# Supplementary Note: Computed mutants of a nanobody against a bacterial HIT domain-containing protein

Target, a bacterial HIT domain-containing protein: MVENVCVFCAIVSGNAPASVVHSEEDLIVFCDLNPITRGHLLVVPKAHSVGLADLPEATGQRLFGTGQRMAAALRRSGLPCDGVNLLLADGEAAGQTVFHVHLHVIPRHAGDPLRFHTGQRGASRSDLDAVAGLVSAVL

Starting nanobody, with both chains numbered sequentially: QVQLVESGGGLVQAGGSLRLSCAASGINILRAILAWYRQDPGKQRALVARITSDGSTKYDDSVKGRFTISRDNAKNTVHLQMNSLKPEDTAVYYCNAKGELNWGDYWGQGTQVTVSS

In silico complex, binder last:
Amino acid sequence: MVENVCVFCAIVSGNAPASVVHSEEDLIVFCDLNPITRGHLLVVPKAHSVGLADLPEATGQRLFGTGQRMAAALRRSGLPCDGVNLLLADGEAAGQTVFHVHLHVIPRHAGDPLRFHTGQRGASRSDLDAVAGLVSAVL
Amino acid sequence: QVQLVESGGGLVQAGGSLRLSCAASGINILRAILAWYRQDPGKQRALVARITSDGSTKYDDSVKGRFTISRDNAKNTVHLQMNSLKPEDTAVYYCNAKGELNWGDYWGQGTQVTVSS
Repeated sequence: MVENVCVFCAIVSGNAPASVVHSEEDLIVFCDLNPITRGHLLVVPKAHSVGLADLPEATGQRLFGTGQRMAAALRRSGLPCDGVNLLLADGEAAGQTVFHVHLHVIPRHAGDPLRFHTGQRGASRSDLDAVAGLVSAVL
Repeated sequence: QVQLVESGGGLVQAGGSLRLSCAASGINILRAILAWYRQDPGKQRALVARITSDGSTKYDDSVKGRFTISRDNAKNTVHLQMNSLKPEDTAVYYCNAKGELNWGDYWGQGTQVTVSS
């Protein structure tokens, strides 16, 4: 048995159970074990990449594309779905708890339990321009 | 509703051992990061030990080699084995579970550990 076995790698290899929705060459889709809403899915690369920095760009493109297809499927499924969030947590500070990249596909409806508690504030134009400069300088 | 319930605290002589347990309900811990924190009177909670979903562990330097965090995913529990206890280990110990996307940050009520010299 491999030490520190990744729970998503175990699902990919058939060594752990999952409610699989879809599988393709380099991606697998299964239900979240602790769903925020009924129909909450995870789109997961079969290869073990910890976060965005070690995820191949082409895989990331397919990850998002498969997420789009899952969102469309949820809207047709009969599950409550008036909108969809696509969310990816890269790093523990963003709420990543399984260190194998995964894209959340979360169907939304009026009155569902998901809330964003952010402390959102307005920013001055000058601060926004400064931030844009900092980010653009390192692209 | 998610609940974490600690048990196993108490009074023990220096050099002794305790095993803390934390039972989770309302969430499956398989994909969570689990931890034990301690709080001394008048101070903020401090990390004692944590264990990731893949079993990787980290410990505060003061407890390395004496304490062991473990998870029992089948029973939905996390444990802290506390060996070679010292009076400075006296504190309230809290179980913590962090779920995905920071929307699942859960805490127990705490259990008192008192180590007499």

Every structure and every outcome below was computed by a model; none was measured in an experiment.

## 1. L30Y, S56V, N102Y

This mutant combined L30Y in CDR1, S56V in CDR2 and N102Y in CDR3, and it was predicted to bind more weakly than the starting design, which remained the template. In the template, the binder's Leu30 packed against Val7 and Leu33 of the target, and the side chain of Asn102 hydrogen-bonded to the backbone of target Ala93. Ser56 had no steady partner. None of the three new side chains could be placed with confidence, so the contacts do not show which edit did the harm. One possible factor was the loss of the small, polar Asn102 side chain.

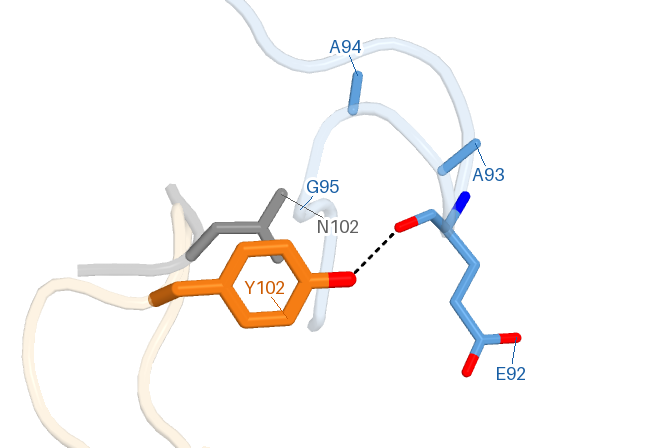
Close-up of N102Y, with the old side chain in gray, the new one in orange and target residues Glu92, Ala93, Ala94 and Gly95 in blue. The close-ups each come from a single predicted structure, whose polar contacts are dashed; a bond that most other predictions lack is treated as absent in the text.

## 2. S53G, E100G, N102G

Here three binder residues were cut back to glycine: S53G in CDR2, and E100G and N102G in CDR3. The mutant scored far below the template, which was kept. Before the edits, the Ser53 side chain hydrogen-bonded to the backbone of target Thr97. Glu100 was more heavily engaged, with side-chain hydrogen bonds to Thr97, His102 and His104 and to the backbone of Thr97 and Val98. Asn102 reached the backbone of Ala93. Glycine has no side chain with which to make any of these bonds, which probably explains much of the predicted loss, though the three contributions cannot be separated.

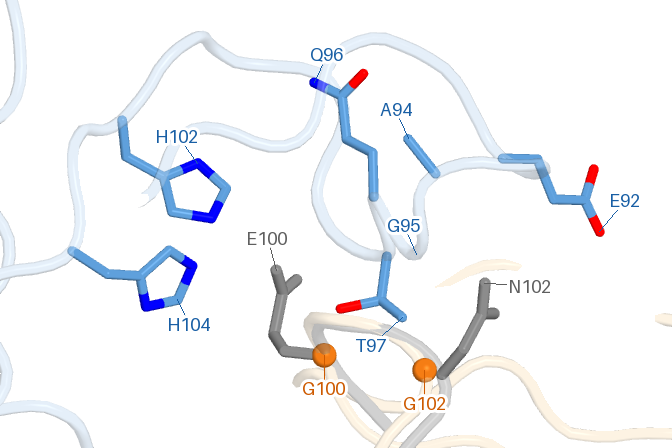
Close-up of E100G and N102G, with target residues Glu92, Ala94, Gly95, Gln96, Thr97, His102 and His104.

## 3. I33V, L101F, N102D

This mutant carried I33V in CDR1 with L101F and N102D in CDR3. Its predicted binding was essentially unchanged, and the template stayed as it was. Val33 kept its packing on target Thr97 but lost Glu92 and Phe99. Phe101 spread over Leu87, Leu88 and Ala89 while still touching His104, and its backbone bond to Gly95 survived. Asp102 no longer held the backbone of Ala93. Gains beside Leu87 and Leu88, where a larger nonpolar side chain is at home, may have offset the losses elsewhere.

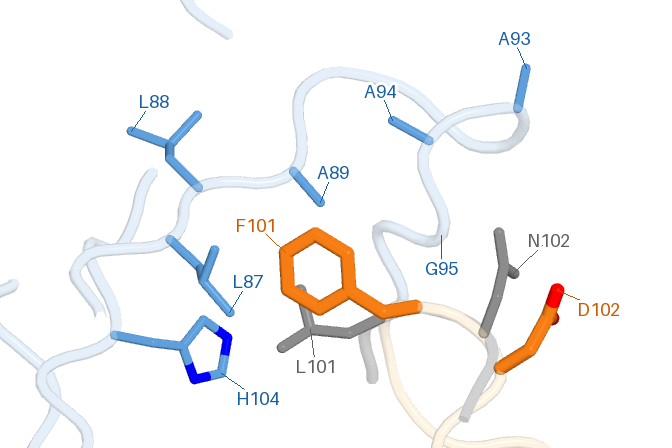
Close-up of L101F and N102D, with target residues Leu87, Leu88, Ala89, Ala93, Ala94, Gly95 and His104.

## 4. N28R

The single edit N28R, in CDR1, was predicted to be deleterious, and the template was retained. Asn28 had packed on target Leu33, while its backbone hydrogen-bonded to Asn34. The model could not settle on a position for Arg28, so the fate of those contacts is uncertain. A plausible reason for the result is that a long, positively charged side chain is poorly matched to the nonpolar surface of Leu33.

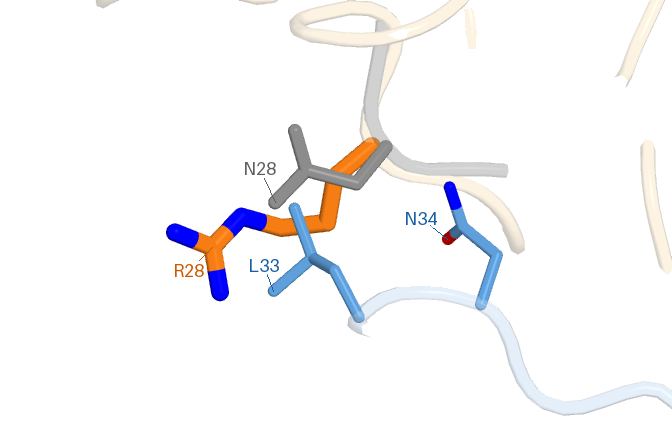
Close-up of N28R, with target residues Leu33 and Asn34.

## 5. E100D, L101M, W103F

Three neighboring CDR3 residues changed together: E100D, L101M and W103F. The mutant outperformed the template in silico, and all three edits were carried forward. Asp100 kept its acid group and its hydrogen bonds to target Thr97, His102 and His104, as well as to the backbone of Thr97, but gave up the backbone of Val98. Met101 packed on Leu87, Leu88 and Ala89 in addition to His104, and retained the backbone pairing with Gly95. Phe103 still covered Ile36, Leu87 and Leu114, exchanging Phe116 for His104 and Ile106. Asn102, though unedited, lost its bond to Ala93. The wider nonpolar contact of Met101 may have helped, but the edits were not tested apart.

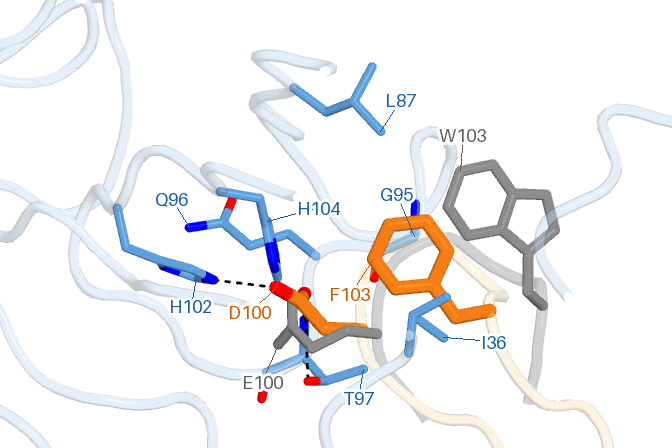
Close-up of E100D and W103F, with target residues Ile36, Leu87, Gly95, Gln96, Thr97, His102 and His104.

## 6. S53T

S53T, in CDR2, was predicted to be neutral against the new template, which was not replaced. Thr53 made the same side-chain hydrogen bond to the backbone of target Thr97 that Ser53 had made, and its extra methyl group packed on Thr97 and Val98. Elsewhere, the binder's Ile33 lost its packing on Glu92. Threonine shares serine's hydroxyl, which probably explains why so little changed.

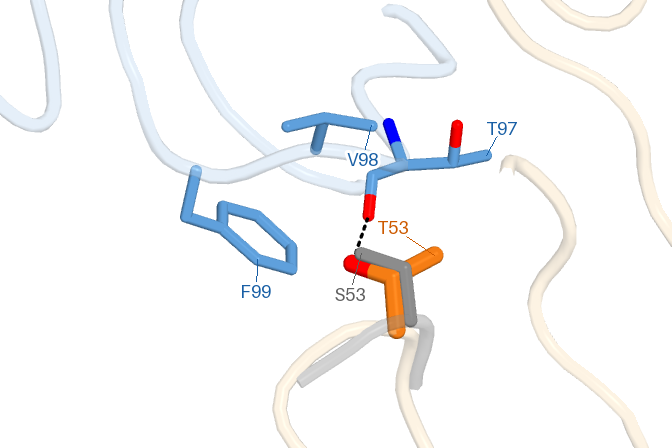
Close-up of S53T, with target residues Thr97, Val98 and Phe99.

## 7. R31Y

The edit R31Y, in CDR1, was predicted to bind more tightly than the template, and Tyr31 was carried forward. Arg31 had packed on target Phe8, Leu33 and Val98, with its backbone hydrogen-bonded to Thr97. Tyr31 preserved all of this and added packing on Val7 and Asp32. As this was the only edit, the predicted gain belongs to it. The likely reason is that an uncharged aromatic ring suits a largely nonpolar patch better than a charged arginine does.

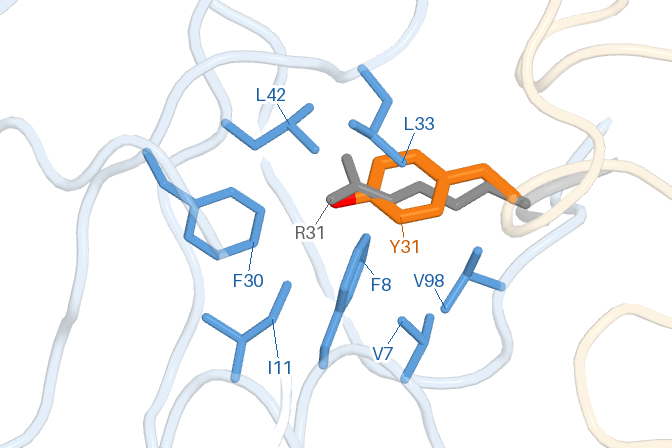
Close-up of R31Y, with target residues Val7, Phe8, Ile11, Phe30, Leu33, Leu42 and Val98.

## 8. A32M, S56T

This mutant paired A32M in CDR1 with S56T in CDR2. It scored above the template, and both edits were adopted. The contacts offer little explanation. Ala32 had only grazed target Thr97, and Met32 did hardly more, brushing Asn34 and Thr97. Position 56 had no steady target contact with either residue. Nearby, Tyr31 gained packing on Leu42 while Met101 lost Leu88. The source of the predicted improvement therefore remains open, as does its division between the two edits.

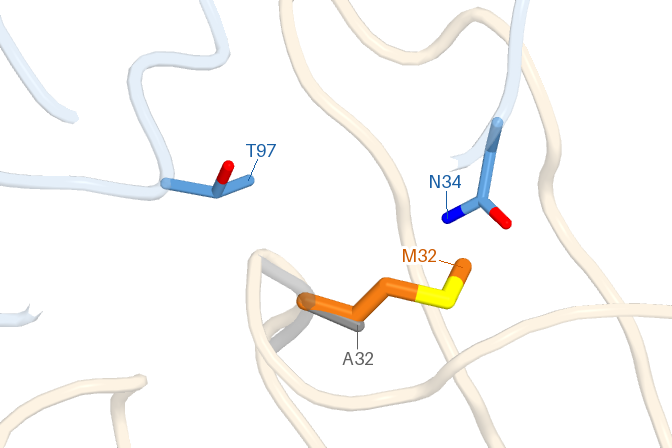
Close-up of A32M, with target residues Asn34 and Thr97.

## 9. Y31S, D100R

Y31S in CDR1 was combined with D100R in CDR3, and predicted binding was greatly reduced; the template was kept. Ser31 held the backbone hydrogen bond to target Thr97 but lost the packing of Tyr31 on Val7, Phe8, Leu33, Leu42 and Val98. Arg100 formed a salt bridge with the target's Asp32 and packed on Thr97, His102 and His104, yet all the hydrogen bonds of Asp100 were gone. The new salt bridge apparently did not compensate for the lost ring and the lost acid, although the two edits cannot be weighed separately.

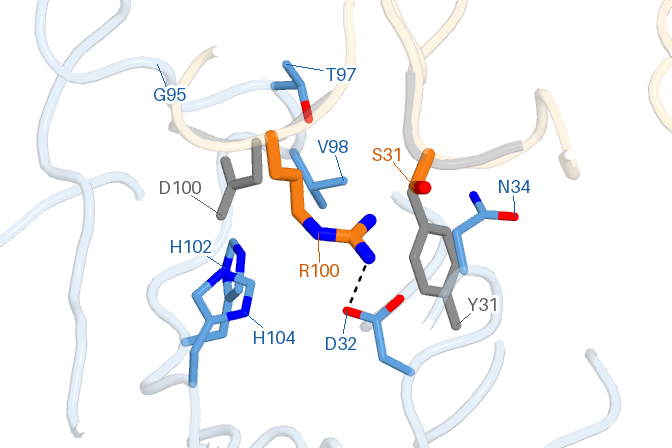
Close-up of D100R and Y31S, with target residues Asp32, Asn34, Gly95, Thr97, Val98, His102 and His104.

## 10. L30N, S53A, D100Y

One edit fell in each CDR loop: L30N in CDR1, S53A in CDR2 and D100Y in CDR3. The mutant underperformed the template by a wide margin in silico, so none was kept. Asn30 still touched target Leu33 but lost Val7. Ala53 packed on Val98 but, without a hydroxyl, could not hydrogen-bond to the backbone of Thr97. Tyr100 packed on His104 and made none of Asp100's hydrogen bonds. Met101 also lost His104, while Ile33 gained Glu92. The loss of polar partners at positions 53 and 100 is a reasonable explanation, but the effects remain entangled.

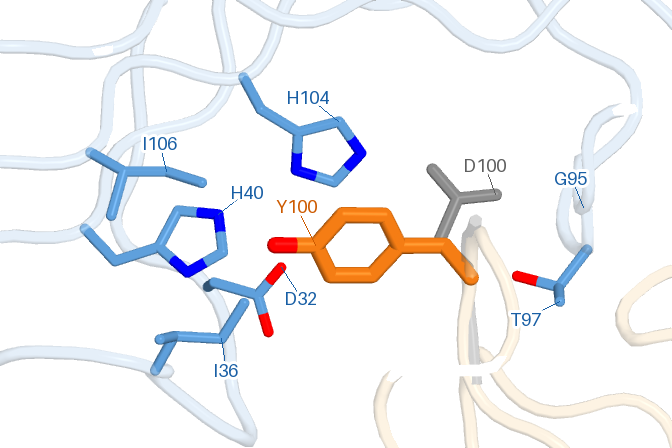
Close-up of D100Y, with target residues Asp32, Ile36, His40, Gly95, Thr97, His104 and Ile106.

## 11. D100E

D100E, in CDR3, restored the starting residue at this position within the current template. It was predicted to be neutral, and Asp100 stayed. Glu100 retained side-chain hydrogen bonds to target Thr97 and His102 but lost those to His104 and to the backbone of Thr97. In return it packed on Ala89 and Gln96 while still touching His104. Both residues carry a negative charge, and the shared acid group may matter more here than the length of the side chain.

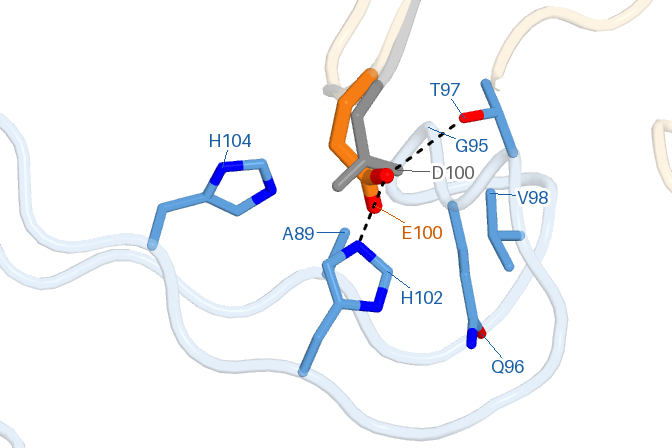
Close-up of D100E, with target residues Ala89, Gly95, Gln96, Thr97, Val98, His102 and His104.

## 12. N28M, Y31A, F103G

This mutant joined N28M and Y31A in CDR1 to F103G in CDR3. It was predicted to be strongly deleterious, and the template did not change. Met28 reproduced the contacts of Asn28, packing on target Leu33 with its backbone bonded to Asn34. Ala31 kept only the backbone hydrogen bond to Thr97, losing all the packing of Tyr31. Gly103 had no steady contact where Phe103 had covered Ile36, Leu87, Leu114 and Phe116, and Met101 lost Ala89. The removal of two aromatic rings from nonpolar surfaces probably accounts for much of the drop, in shares that cannot be assigned.

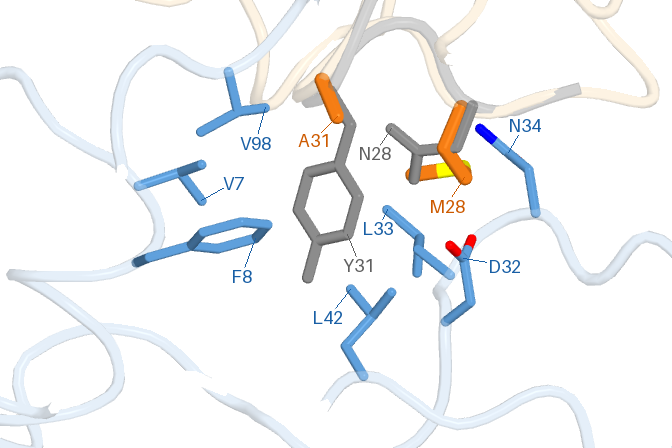
Close-up of Y31A and N28M, with target residues Val7, Phe8, Asp32, Leu33, Asn34, Leu42 and Val98.

## 13. Y31I, I33L, G99W

Y31I and I33L in CDR1 were made together with G99W in CDR3. The mutant scored far below the template, which was retained. Ile31 kept the backbone bond to target Thr97 and packing on Val98, but not Val7, Phe8, Leu33 or Leu42. Leu33 of the binder held Thr97 and added Glu92. Trp99 packed on Asn34 and Ile36, where Gly99 had made only slight contact with Gly95 and Thr97. Isoleucine is nonpolar but smaller than tyrosine, which may explain its shorter reach; whether the bulky Trp99 also did harm cannot be told.

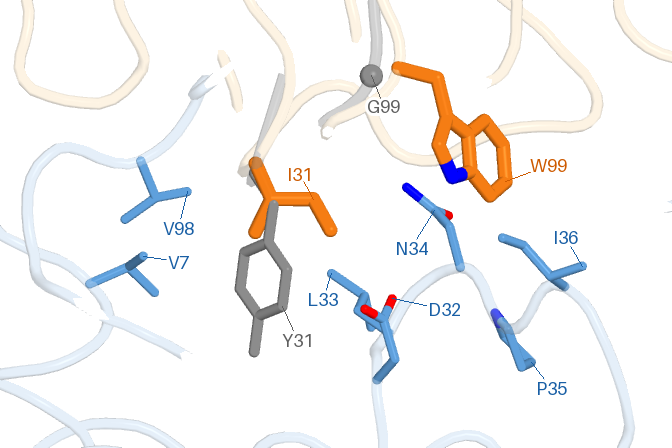
Close-up of Y31I and G99W, with target residues Val7, Asp32, Leu33, Asn34, Pro35, Ile36 and Val98.

## 14. S53R

The lone edit S53R, in CDR2, was predicted to bind much more weakly, and Ser53 was kept. Arg53 packed on target Val7 but lost the side-chain hydrogen bond to the backbone of Thr97. Met101 regained Leu88, which evidently did not make up the difference. The likely cause is the exchange of a small hydroxyl side chain for a long, charged one that rested on a nonpolar residue.

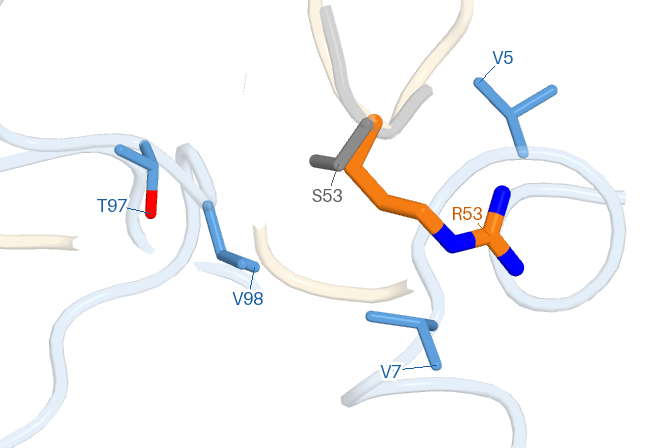
Close-up of S53R, with target residues Val5, Val7, Thr97 and Val98.

## 15. N28Y

N28Y, in CDR1, left predicted binding about the same, and the template kept Asn28. Tyr28 still packed on target Leu33, and its backbone still bonded to Asn34. The only other change was that Tyr31 lost Leu42. With the local contacts preserved, a neutral outcome is unsurprising: this position appears to accept a larger side chain when it is uncharged.

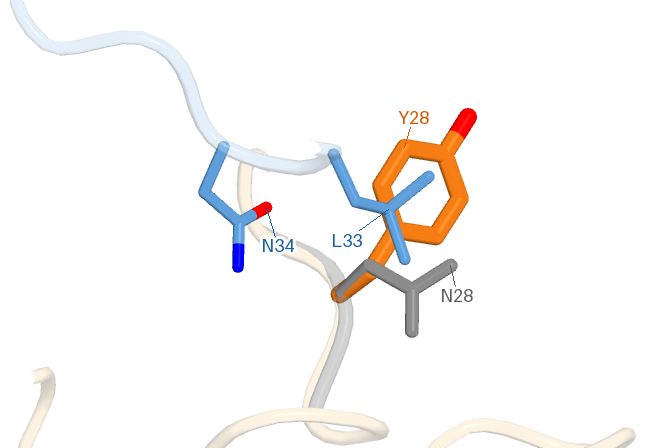
Close-up of N28Y, with target residues Leu33 and Asn34.

## Overall best design

The best design was the template established by mutant 8. It carried R31Y, A32M, S56T, E100D, L101M and W103F, and was predicted to bind far better than the starting nanobody.

Overall best nanobody: QVQLVESGGGLVQAGGSLRLSCAASGINILYMILAWYRQDPGKQRALVARITSDGTTKYDDSVKGRFTISRDNAKNTVHLQMNSLKPEDTAVYYCNAKGDMNFGDYWGQGTQVTVSS

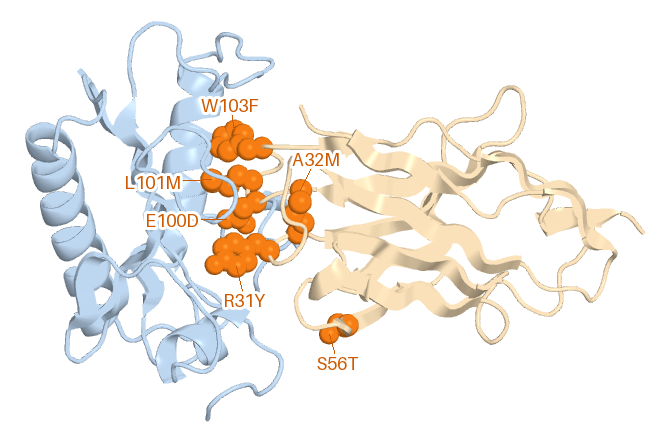
The whole final complex, with the target in pale blue, the binder in pale orange and the side chains that differ from the start as orange spheres.

## What this target wants from a binder

The predictions favor an aromatic residue at binder position 31, facing target residues Val7, Phe8, Leu33, Leu42 and Val98. Tyrosine beat arginine there in a direct comparison, while serine, alanine and isoleucine appeared only in much weaker combinations.

Position 100 favors an acid that can hydrogen-bond to Thr97 and His102. Aspartate and glutamate scored alike when exchanged alone; glycine, arginine and tyrosine all occurred in poor mutants, though always with other edits.

Position 53 favors a small hydroxyl side chain that bonds to the backbone of Thr97. Serine and threonine were equivalent, arginine alone was costly, and glycine and alanine appeared only in failing groups.

At positions 101 and 103, nonpolar side chains suit the surface around Leu87, with an aromatic ring at 103 also covering Ile36 and Leu114. Methionine and phenylalanine there belonged to a successful set, so their separate merits are unproven.

Position 28 tolerates asparagine or tyrosine beside Leu33, but arginine is best avoided. The Asn102 bond to Ala93 seems dispensable, since it was lost in a mutant that improved. The benefit of Met32 and Thr56 remains unexplained, and is best treated as a prediction without a clear mechanism.